# Design review: a nanobody against Symbiodinium p47

Target, NSFL1 cofactor p47 from Symbiodinium (possibly a single domain): MVRFLYAGFPALFLAEVARCTDSVAFARAVDATKPKTKIQIRFHDGTRKAQEFNEDHTVGDLRAFCAQCVGGQAMTIMGGFPPKPIADDQLTLKDAGLLNAAVTVKPA

Starting binder, a 113-residue nanobody: DVQLQASGGGSVQAGGSLRLSCVASQNIDDFSVMGWYRQVPGSQRERVALINDRGPSYAGSVEGRFTISRDNAKNSIYLQMNNLKPEDSAVYYCRALYYGSYWGQGTQVTVSS

Computed backbone of the complex, before any changes:
């Protein structure tokens, strides 16, 4: 549909937002034999996505999924209540306190 | 600037107990994660125990023997270490995760057999 070389076209922006509904290509695939968790993700444009991970997936895996949705931009992941920055990509989602949590993704 | 002051290390015989303390310069509710890591010379720091809004988590090697806790009124976390073994000997570091990773100075724990 839209080539990467055509800047400023509204369809390119819409294609980036639409990718949030597709399968994750960057994270280790969800392993159905391991404990799973669902994270509610709110993006800066108000788009929301519920995405399934394993509990031993990492903050880095979450960031990679979110980066796919927003076109690779650097971002801050805010989680918990009240929201707090989670700035360690090597933590598991469990150790980061993100199991079944809501997170907000903001531009860095 | 986040500052962390760790204390409570010392020497103890195998089977003994120690309690580590870490005092933060600000409200510990600000941190998404706090906890303890340990390091022996020549190795990387390893996770021992972490605490977040959902509660504690432990490395398998210490589960059932160590307990992490927090006291918000004192801006502190603690590590109660029971049934200590010689392999628990290390420098223990307090960590807080905020907009970056912040570390206290180490406190030496030595467990003799």

The site lay mostly on the target's loops, between G80 and A101, with a short helical stretch at K94–A96. The starting binder met target K84 and P85 with CDR1, the K94–L99 segment with CDR2 and framework residue R47, and P85–D88 with CDR3. Numbering is sequential along each chain, without an antibody scheme.

All structures and binding outcomes here are predictions, with no experiment behind them. Each variant was built on and compared with the baseline, the best design up to that point. Mutations always refer to the binder.

## D53S, R54A and G100N

This variant ranked far worse, and no reliable pose was predicted. In CDR2, D53 had formed a salt bridge with target K84, while R54 had rested against target G97 and hydrogen-bonded to the target's L99 backbone. Binder G100 had only grazed target A87. Shortening both CDR2 side chains may have removed too much support.

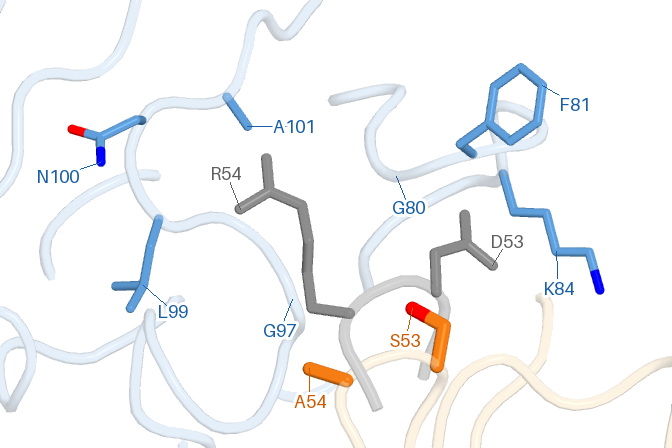
R54A and D53S near target G80, F81, K84, G97 and L99–A101, with old side chains gray, new ones orange and target residues blue. These views use one predicted model apiece and draw its polar contacts as dashes; some don't hold up in repeat predictions, and the text doesn't count them.

## D29S, S32G and G100A

These mutations also ranked far worse, leaving the binder's placement uncertain. In CDR1, the backbone of D29 had hydrogen-bonded to target K84, and S32 had bonded to the backbone of target P85. Glycine lacks serine's hydroxyl and can loosen a loop, but its effect could not be separated from the other mutations.

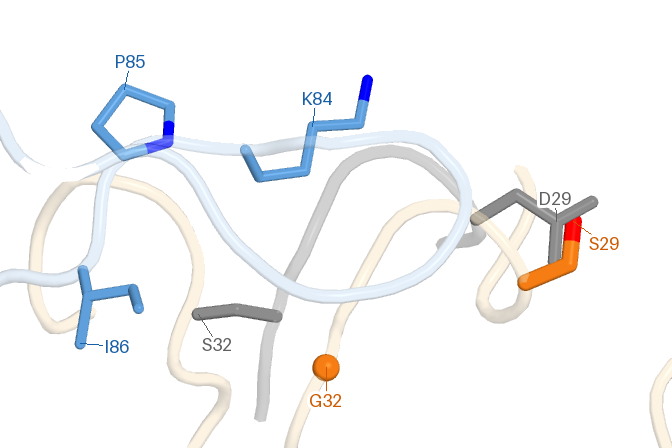
S32G and D29S beside target K84, P85 and I86.

## D29A, L50K and D53M

The ranking fell far below the baseline, with no dependable model of the complex. The mutations altered both D29 and D53, which had contacted target K84, and put a charge where CDR2's L50 had packed against target D95. Lysine might have paired with that aspartate, but could also have been repelled by binder R47, already its partner.

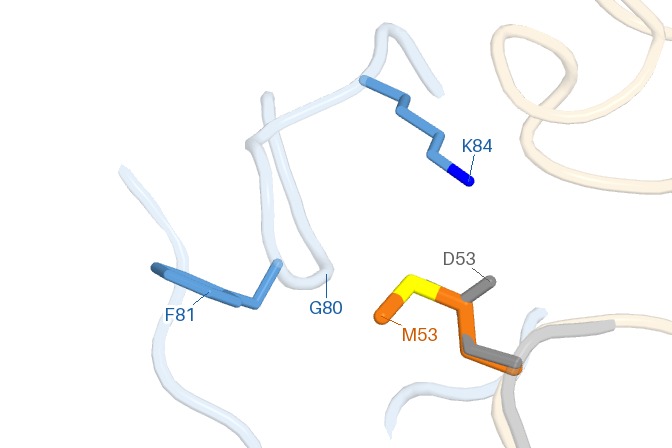
D53M near target G80, F81 and K84, with the variant laid onto the baseline's pose.

## S57L

On its own, S57L ranked far worse and gave no trustworthy pose. This CDR2 serine had hydrogen-bonded to target D95. Leucine is larger and has no side-chain donor to offer a carboxylate, which suggests that the position needed a small polar residue.

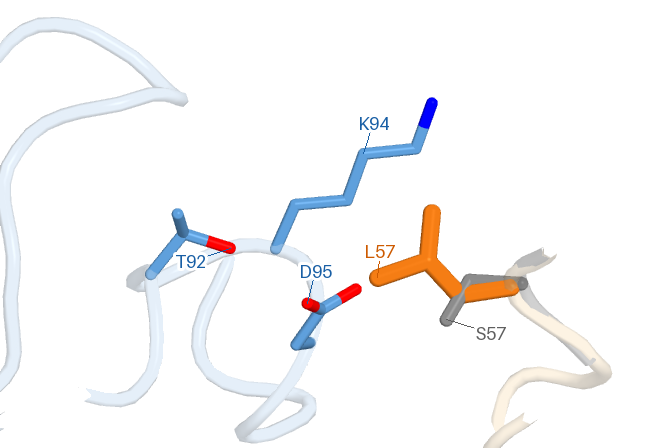
S57L near target T92, K94 and D95, superimposed on the baseline's pose.

## Y98D

Y98D ranked far worse, and the binder could no longer be placed with confidence. In CDR3, Y98 had packed against target P85. A proline ring offers a nonpolar surface, which a short, charged aspartate probably covered poorly.

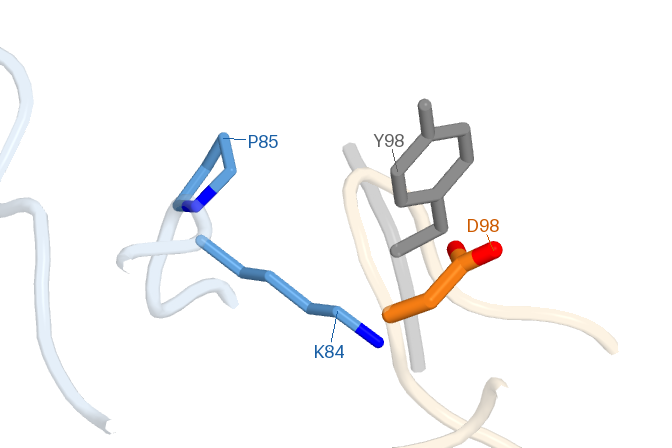
Y98D beside target K84 and P85.

## R54G

This mutation ranked worse, though less severely than the earlier variants. Arginine had touched target G97 and hydrogen-bonded to the target's L99 backbone, whereas glycine made no lasting contact. The side chain therefore seemed useful, although the starting design could still be docked without it.

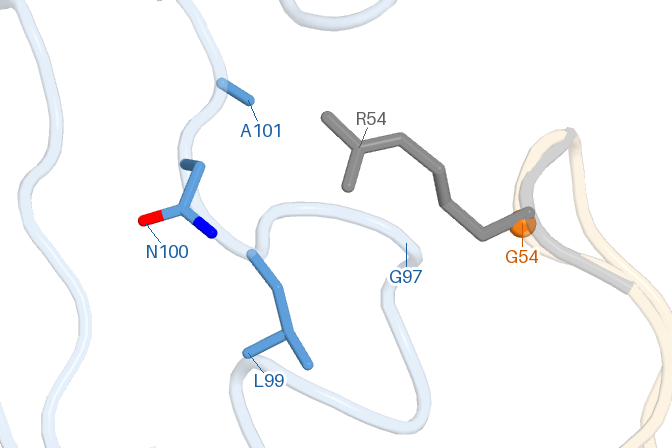
R54G near target G97, L99, N100 and A101.

## D30T, L50F and Y99R

Together these ranked far worse, without a credible pose. Binder D30 had only brushed target K84, but L50 had packed on target D95 and CDR3's Y99 on target P85. Phenylalanine may have crowded the region around D95, or arginine may have suited the proline less than an aromatic ring did.

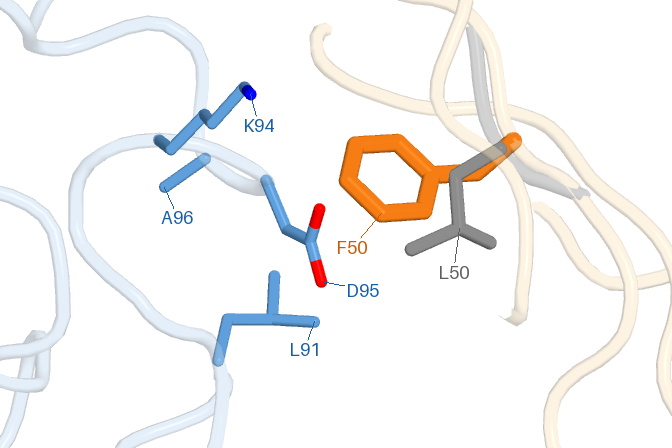
L50F near target L91 and K94–A96, overlaid on the baseline's pose.

## V33I, R54I and L97F

This combination ranked far worse and left the docking unresolved. Binder V33 had lightly touched target L91, D95 and A96, and binder L97 had lain against target I86, A87 and D88. Both grew larger, perhaps beyond the available room, while isoleucine at 54 had no donor to replace arginine's hydrogen bond.

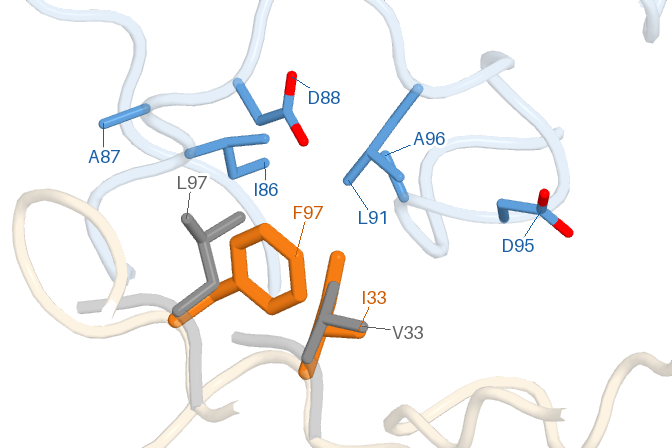
L97F and V33I near target I86–D88, L91, D95 and A96, laid onto the baseline's pose.

## D53Y, R54K and Y98L

This variant ranked better and became the baseline. Position 53 gave up its salt bridge with target K84, and the tyrosine packed against target G80 and F81 instead. K54 kept the hydrogen bond to the target's L99 backbone but not the packing on target G97. L98 still covered target P85, while binder L97 lost contact with target I86.

The new aromatic packing is a plausible source of the gain, since glycine and phenylalanine both offer good surfaces for a ring. The mutations came together, however, so none can take the credit alone.

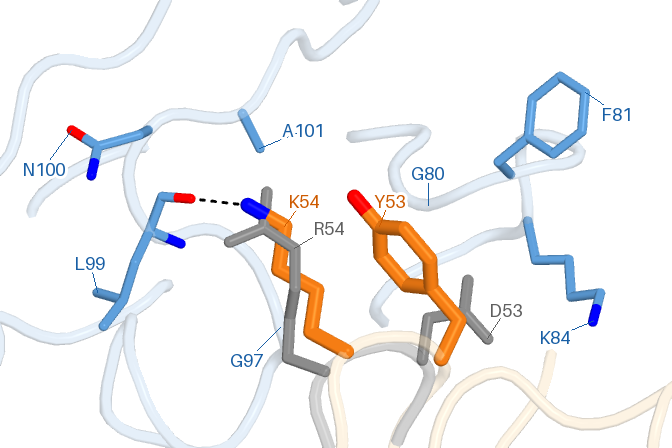
R54K and D53Y near target G80, F81, K84, G97 and L99–A101.

## N52T, L97I and G100N

Against the new baseline, these ranked far worse and yielded no reliable pose. CDR2's N52 had hydrogen-bonded to the backbone of target K94 and D95 and packed on target A96 and G97. Threonine may have been too short to do the same. Isoleucine also reshaped the side chain facing target A87 and D88, while binder G100 had no stable contact to lose.

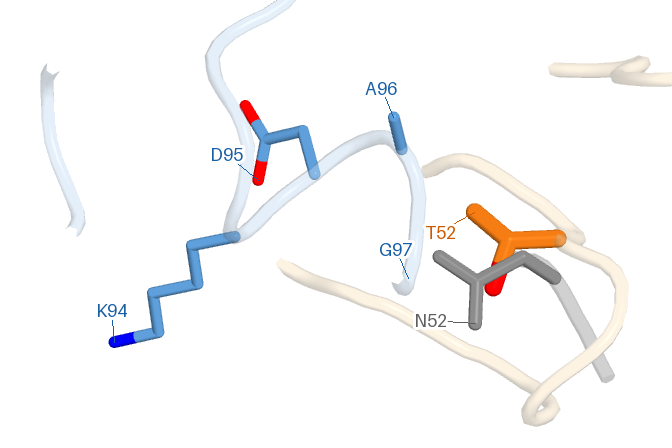
N52T beside target K94, D95, A96 and G97.

## F31I

F31I ranked far worse, with the binder's position left in doubt. In the baseline, F31 had hydrogen-bonded to target K84 through its backbone, which isoleucine retains, so the contacts do not explain the result. The ring may have helped hold CDR1 in shape.

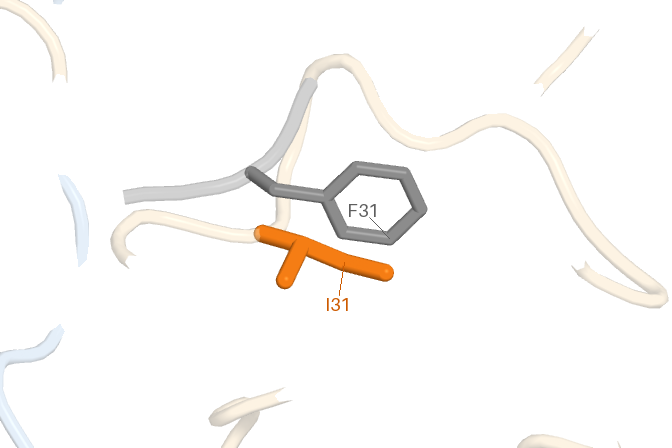
F31I, with no target residue close enough to be drawn.

## D30I, S32G and L98Y

This variant ranked about level with the baseline and was not carried forward. Position 30 still only brushed target K84. S32 had packed on target K84 and bonded to the target's P85 backbone, whereas glycine merely grazed K84 and I86. Y98 covered P85 as leucine had, and binder L97 regained target I86. The serine's hydrogen bond was apparently dispensable here, though the recovered packing may have offset its loss.

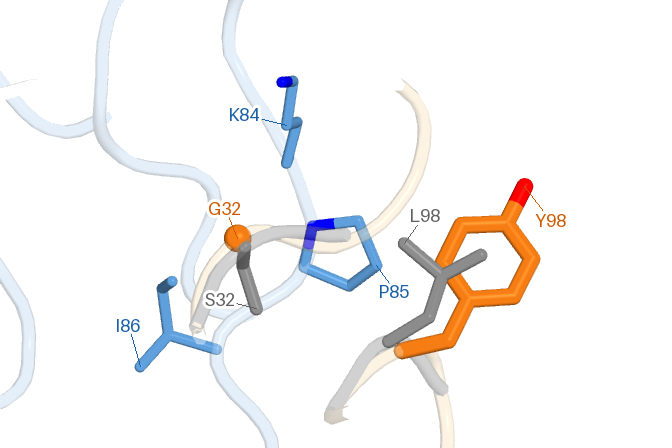
L98Y and S32G beside target K84, P85 and I86.

## D30I, S32G and K54G

This set ranked far worse, and no convincing pose emerged. It shared its CDR1 mutations with the previous variant, but kept L98 and removed the lysine that had bonded to the target's L99 backbone. Given the earlier R54G result, losing that side chain probably contributed, although the difference at 98 prevents a clean comparison.

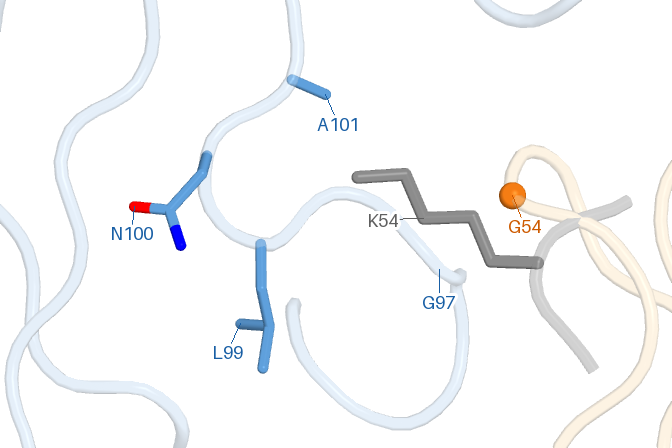
K54G near target G97, L99, N100 and A101.

## N52F

Alone, N52F ranked far worse and could not be docked reliably. Asparagine had sat against target A96 and G97 while bonding to the backbone of target K94 and D95. Phenylalanine adds bulk and cannot make those bonds. With the N52T variant, this suggests a need for both the size and the polarity of the amide.

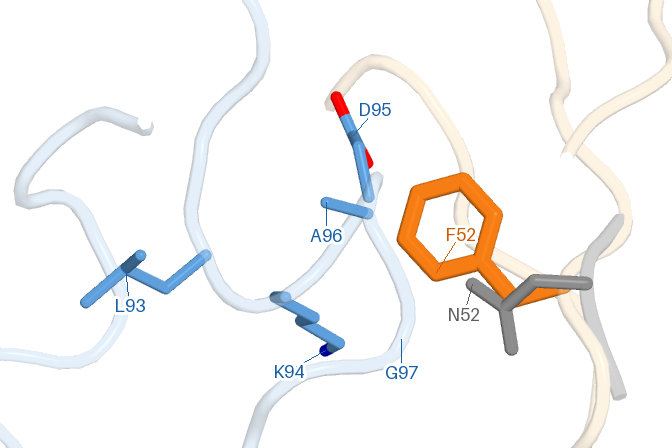
N52F near target L93–G97, superimposed on the baseline's pose.

## Y53D, K54D and G55S

These CDR2 mutations ranked far worse, with no settled pose. They removed the ring from target G80 and F81 and replaced the donor to the target's L99 backbone with a carboxylate. Binder G55 had made no steady contact, but may have helped the loop turn. Aspartate at 53 had been workable in the starting design, so its return is unlikely to be the whole explanation.

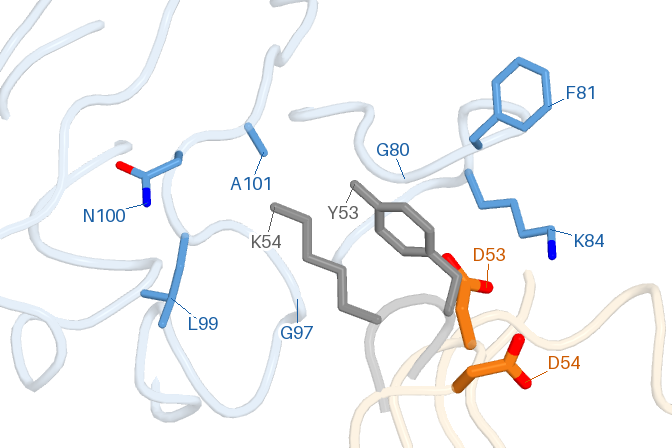
Y53D and K54D near target G80, F81, K84, G97 and L99–A101, overlaid on the baseline's pose.

## Y53W

Y53W ranked better and was kept as the new baseline. Tryptophan preserved the packing on target G80 and F81 and added a hydrogen bond to the backbone of target G97. Its indole combines a broad ring with an NH donor, which probably let it engage both target loops at once. As the only mutation, it accounted for the gain.

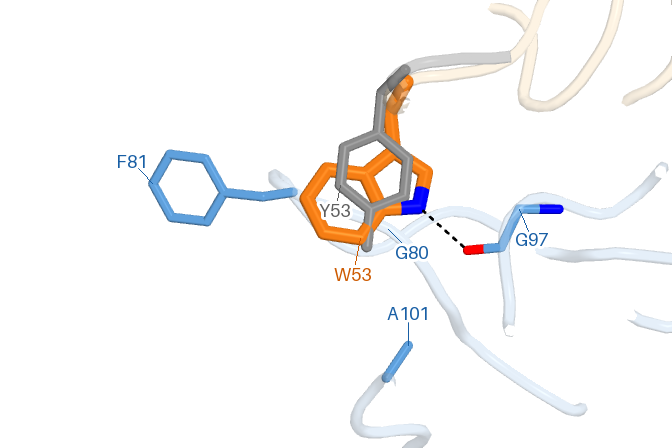
Y53W among target G80, F81, G97 and A101.

## V33W

The same residue type at position 33 ranked far worse, leaving no dependable pose. This CDR1 valine had only lightly touched target L91, D95 and A96. Such slight contact need not mean spare room, and tryptophan probably crowded either the target or the binder's own loops.

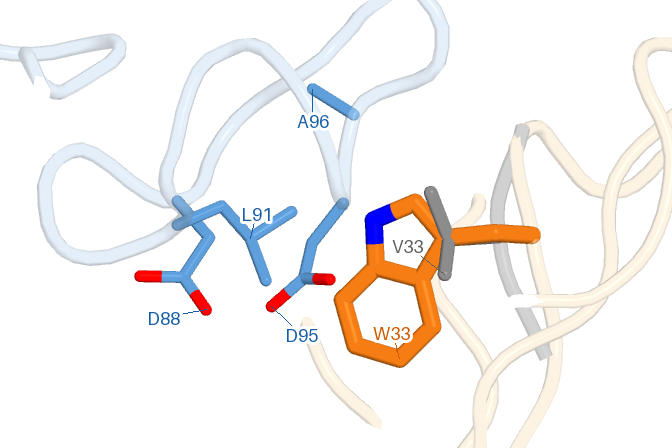
V33W near target D88, L91, D95 and A96, laid onto the baseline's pose.

## W53S, P56I and L98Y

This variant ranked far worse, and its placement was uncertain. Serine removed the indole that had engaged target G80, F81 and G97. Binder P56 had no consistent target contact, though it may have shaped CDR2. Tyrosine at 98 had already proved able to cover target P85, so the CDR2 mutations are the likelier causes.

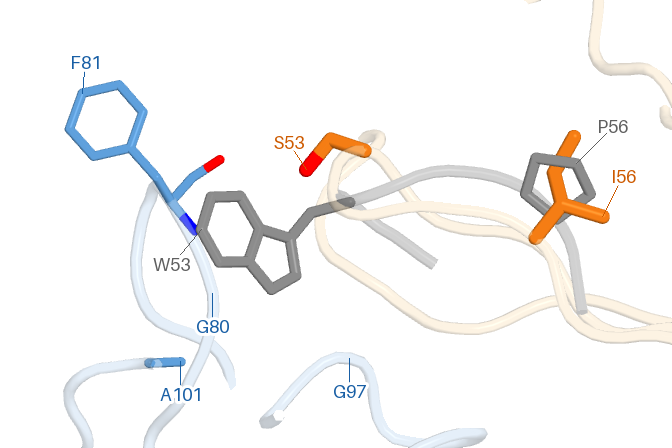
W53S and P56I with target G80, F81, G97 and A101, superimposed on the baseline's pose.

## W53G, S57K and Y99F

These mutations ranked far worse and produced no credible complex. Glycine removed the contacts of W53, and lysine replaced the serine bonded to target D95, offering a complementary charge but perhaps too much length. Phenylalanine kept the ring that had packed on target P85. That mutation was the mildest chemically, but was never tested alone.

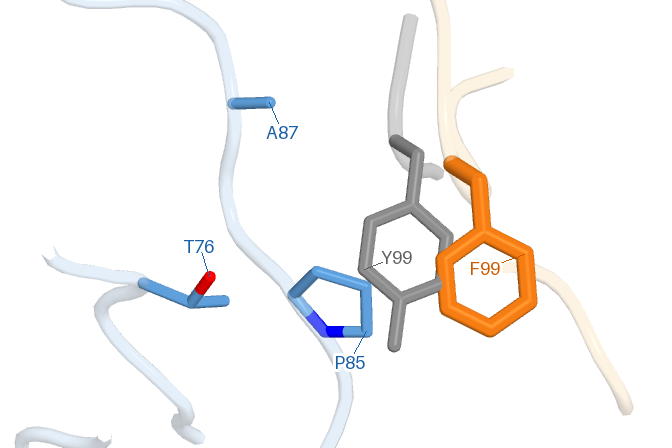
Y99F near target T76, P85 and A87, overlaid on the baseline's pose.

## The final design

The best design was the Y53W variant, which differed from the start by D53W, R54K and Y98L. It ranked far better than the starting nanobody, and its interface was predicted with confidence.

Final sequence: DVQLQASGGGSVQAGGSLRLSCVASQNIDDFSVMGWYRQVPGSQRERVALINWKGPSYAGSVEGRFTISRDNAKNSIYLQMNNLKPEDSAVYYCRALLYGSYWGQGTQVTVSS

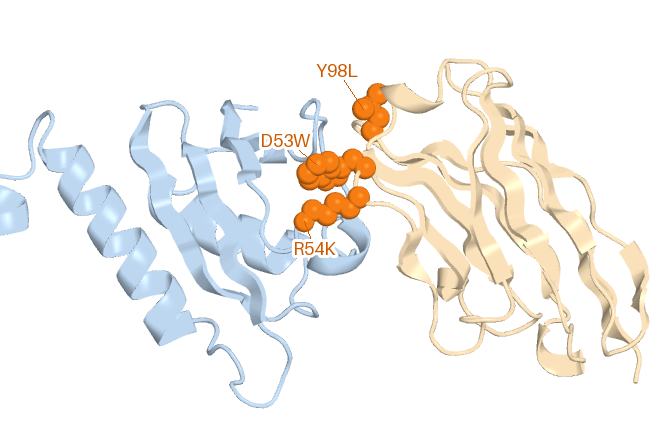
The whole final complex, with the target pale blue, the binder pale orange and side chains that differ from the start as orange spheres.

## What this target wants from a binder

In CDR2, the predictions favored a large aromatic at 53, preferably tryptophan, to cover target G80 and F81 and bond to the target's G97 backbone. Beside it they favored a long donor at 54, lysine or arginine, reaching the target's L99 backbone.

Target D95 was surrounded in the model by a salt bridge from binder R47, packing from L50, and hydrogen bonds from S57 and N52, the latter to its backbone. The predictions favored keeping 52 and 57 compact and polar, as asparagine and serine.

In CDR3, they favored nonpolar cover for target P85, with leucine or tyrosine at 98 and tyrosine retained at 99. Binder L97 packed along target I86–D88, and binder R95 paired with target D88. R47 and R95 were never mutated, and L50, L97 and Y99 only in combinations, so their individual importance remains uncertain. In CDR1, F31 was worth keeping, while D30 and S32 were replaceable in one setting.

The predictions argued against bulky hydrophobic replacements at 33, 52 and 57, aspartate at 98, and stripping the side chains from 53 or 54. Added bulk clearly helped only at 53, where it brought a new hydrogen bond while keeping the existing packing.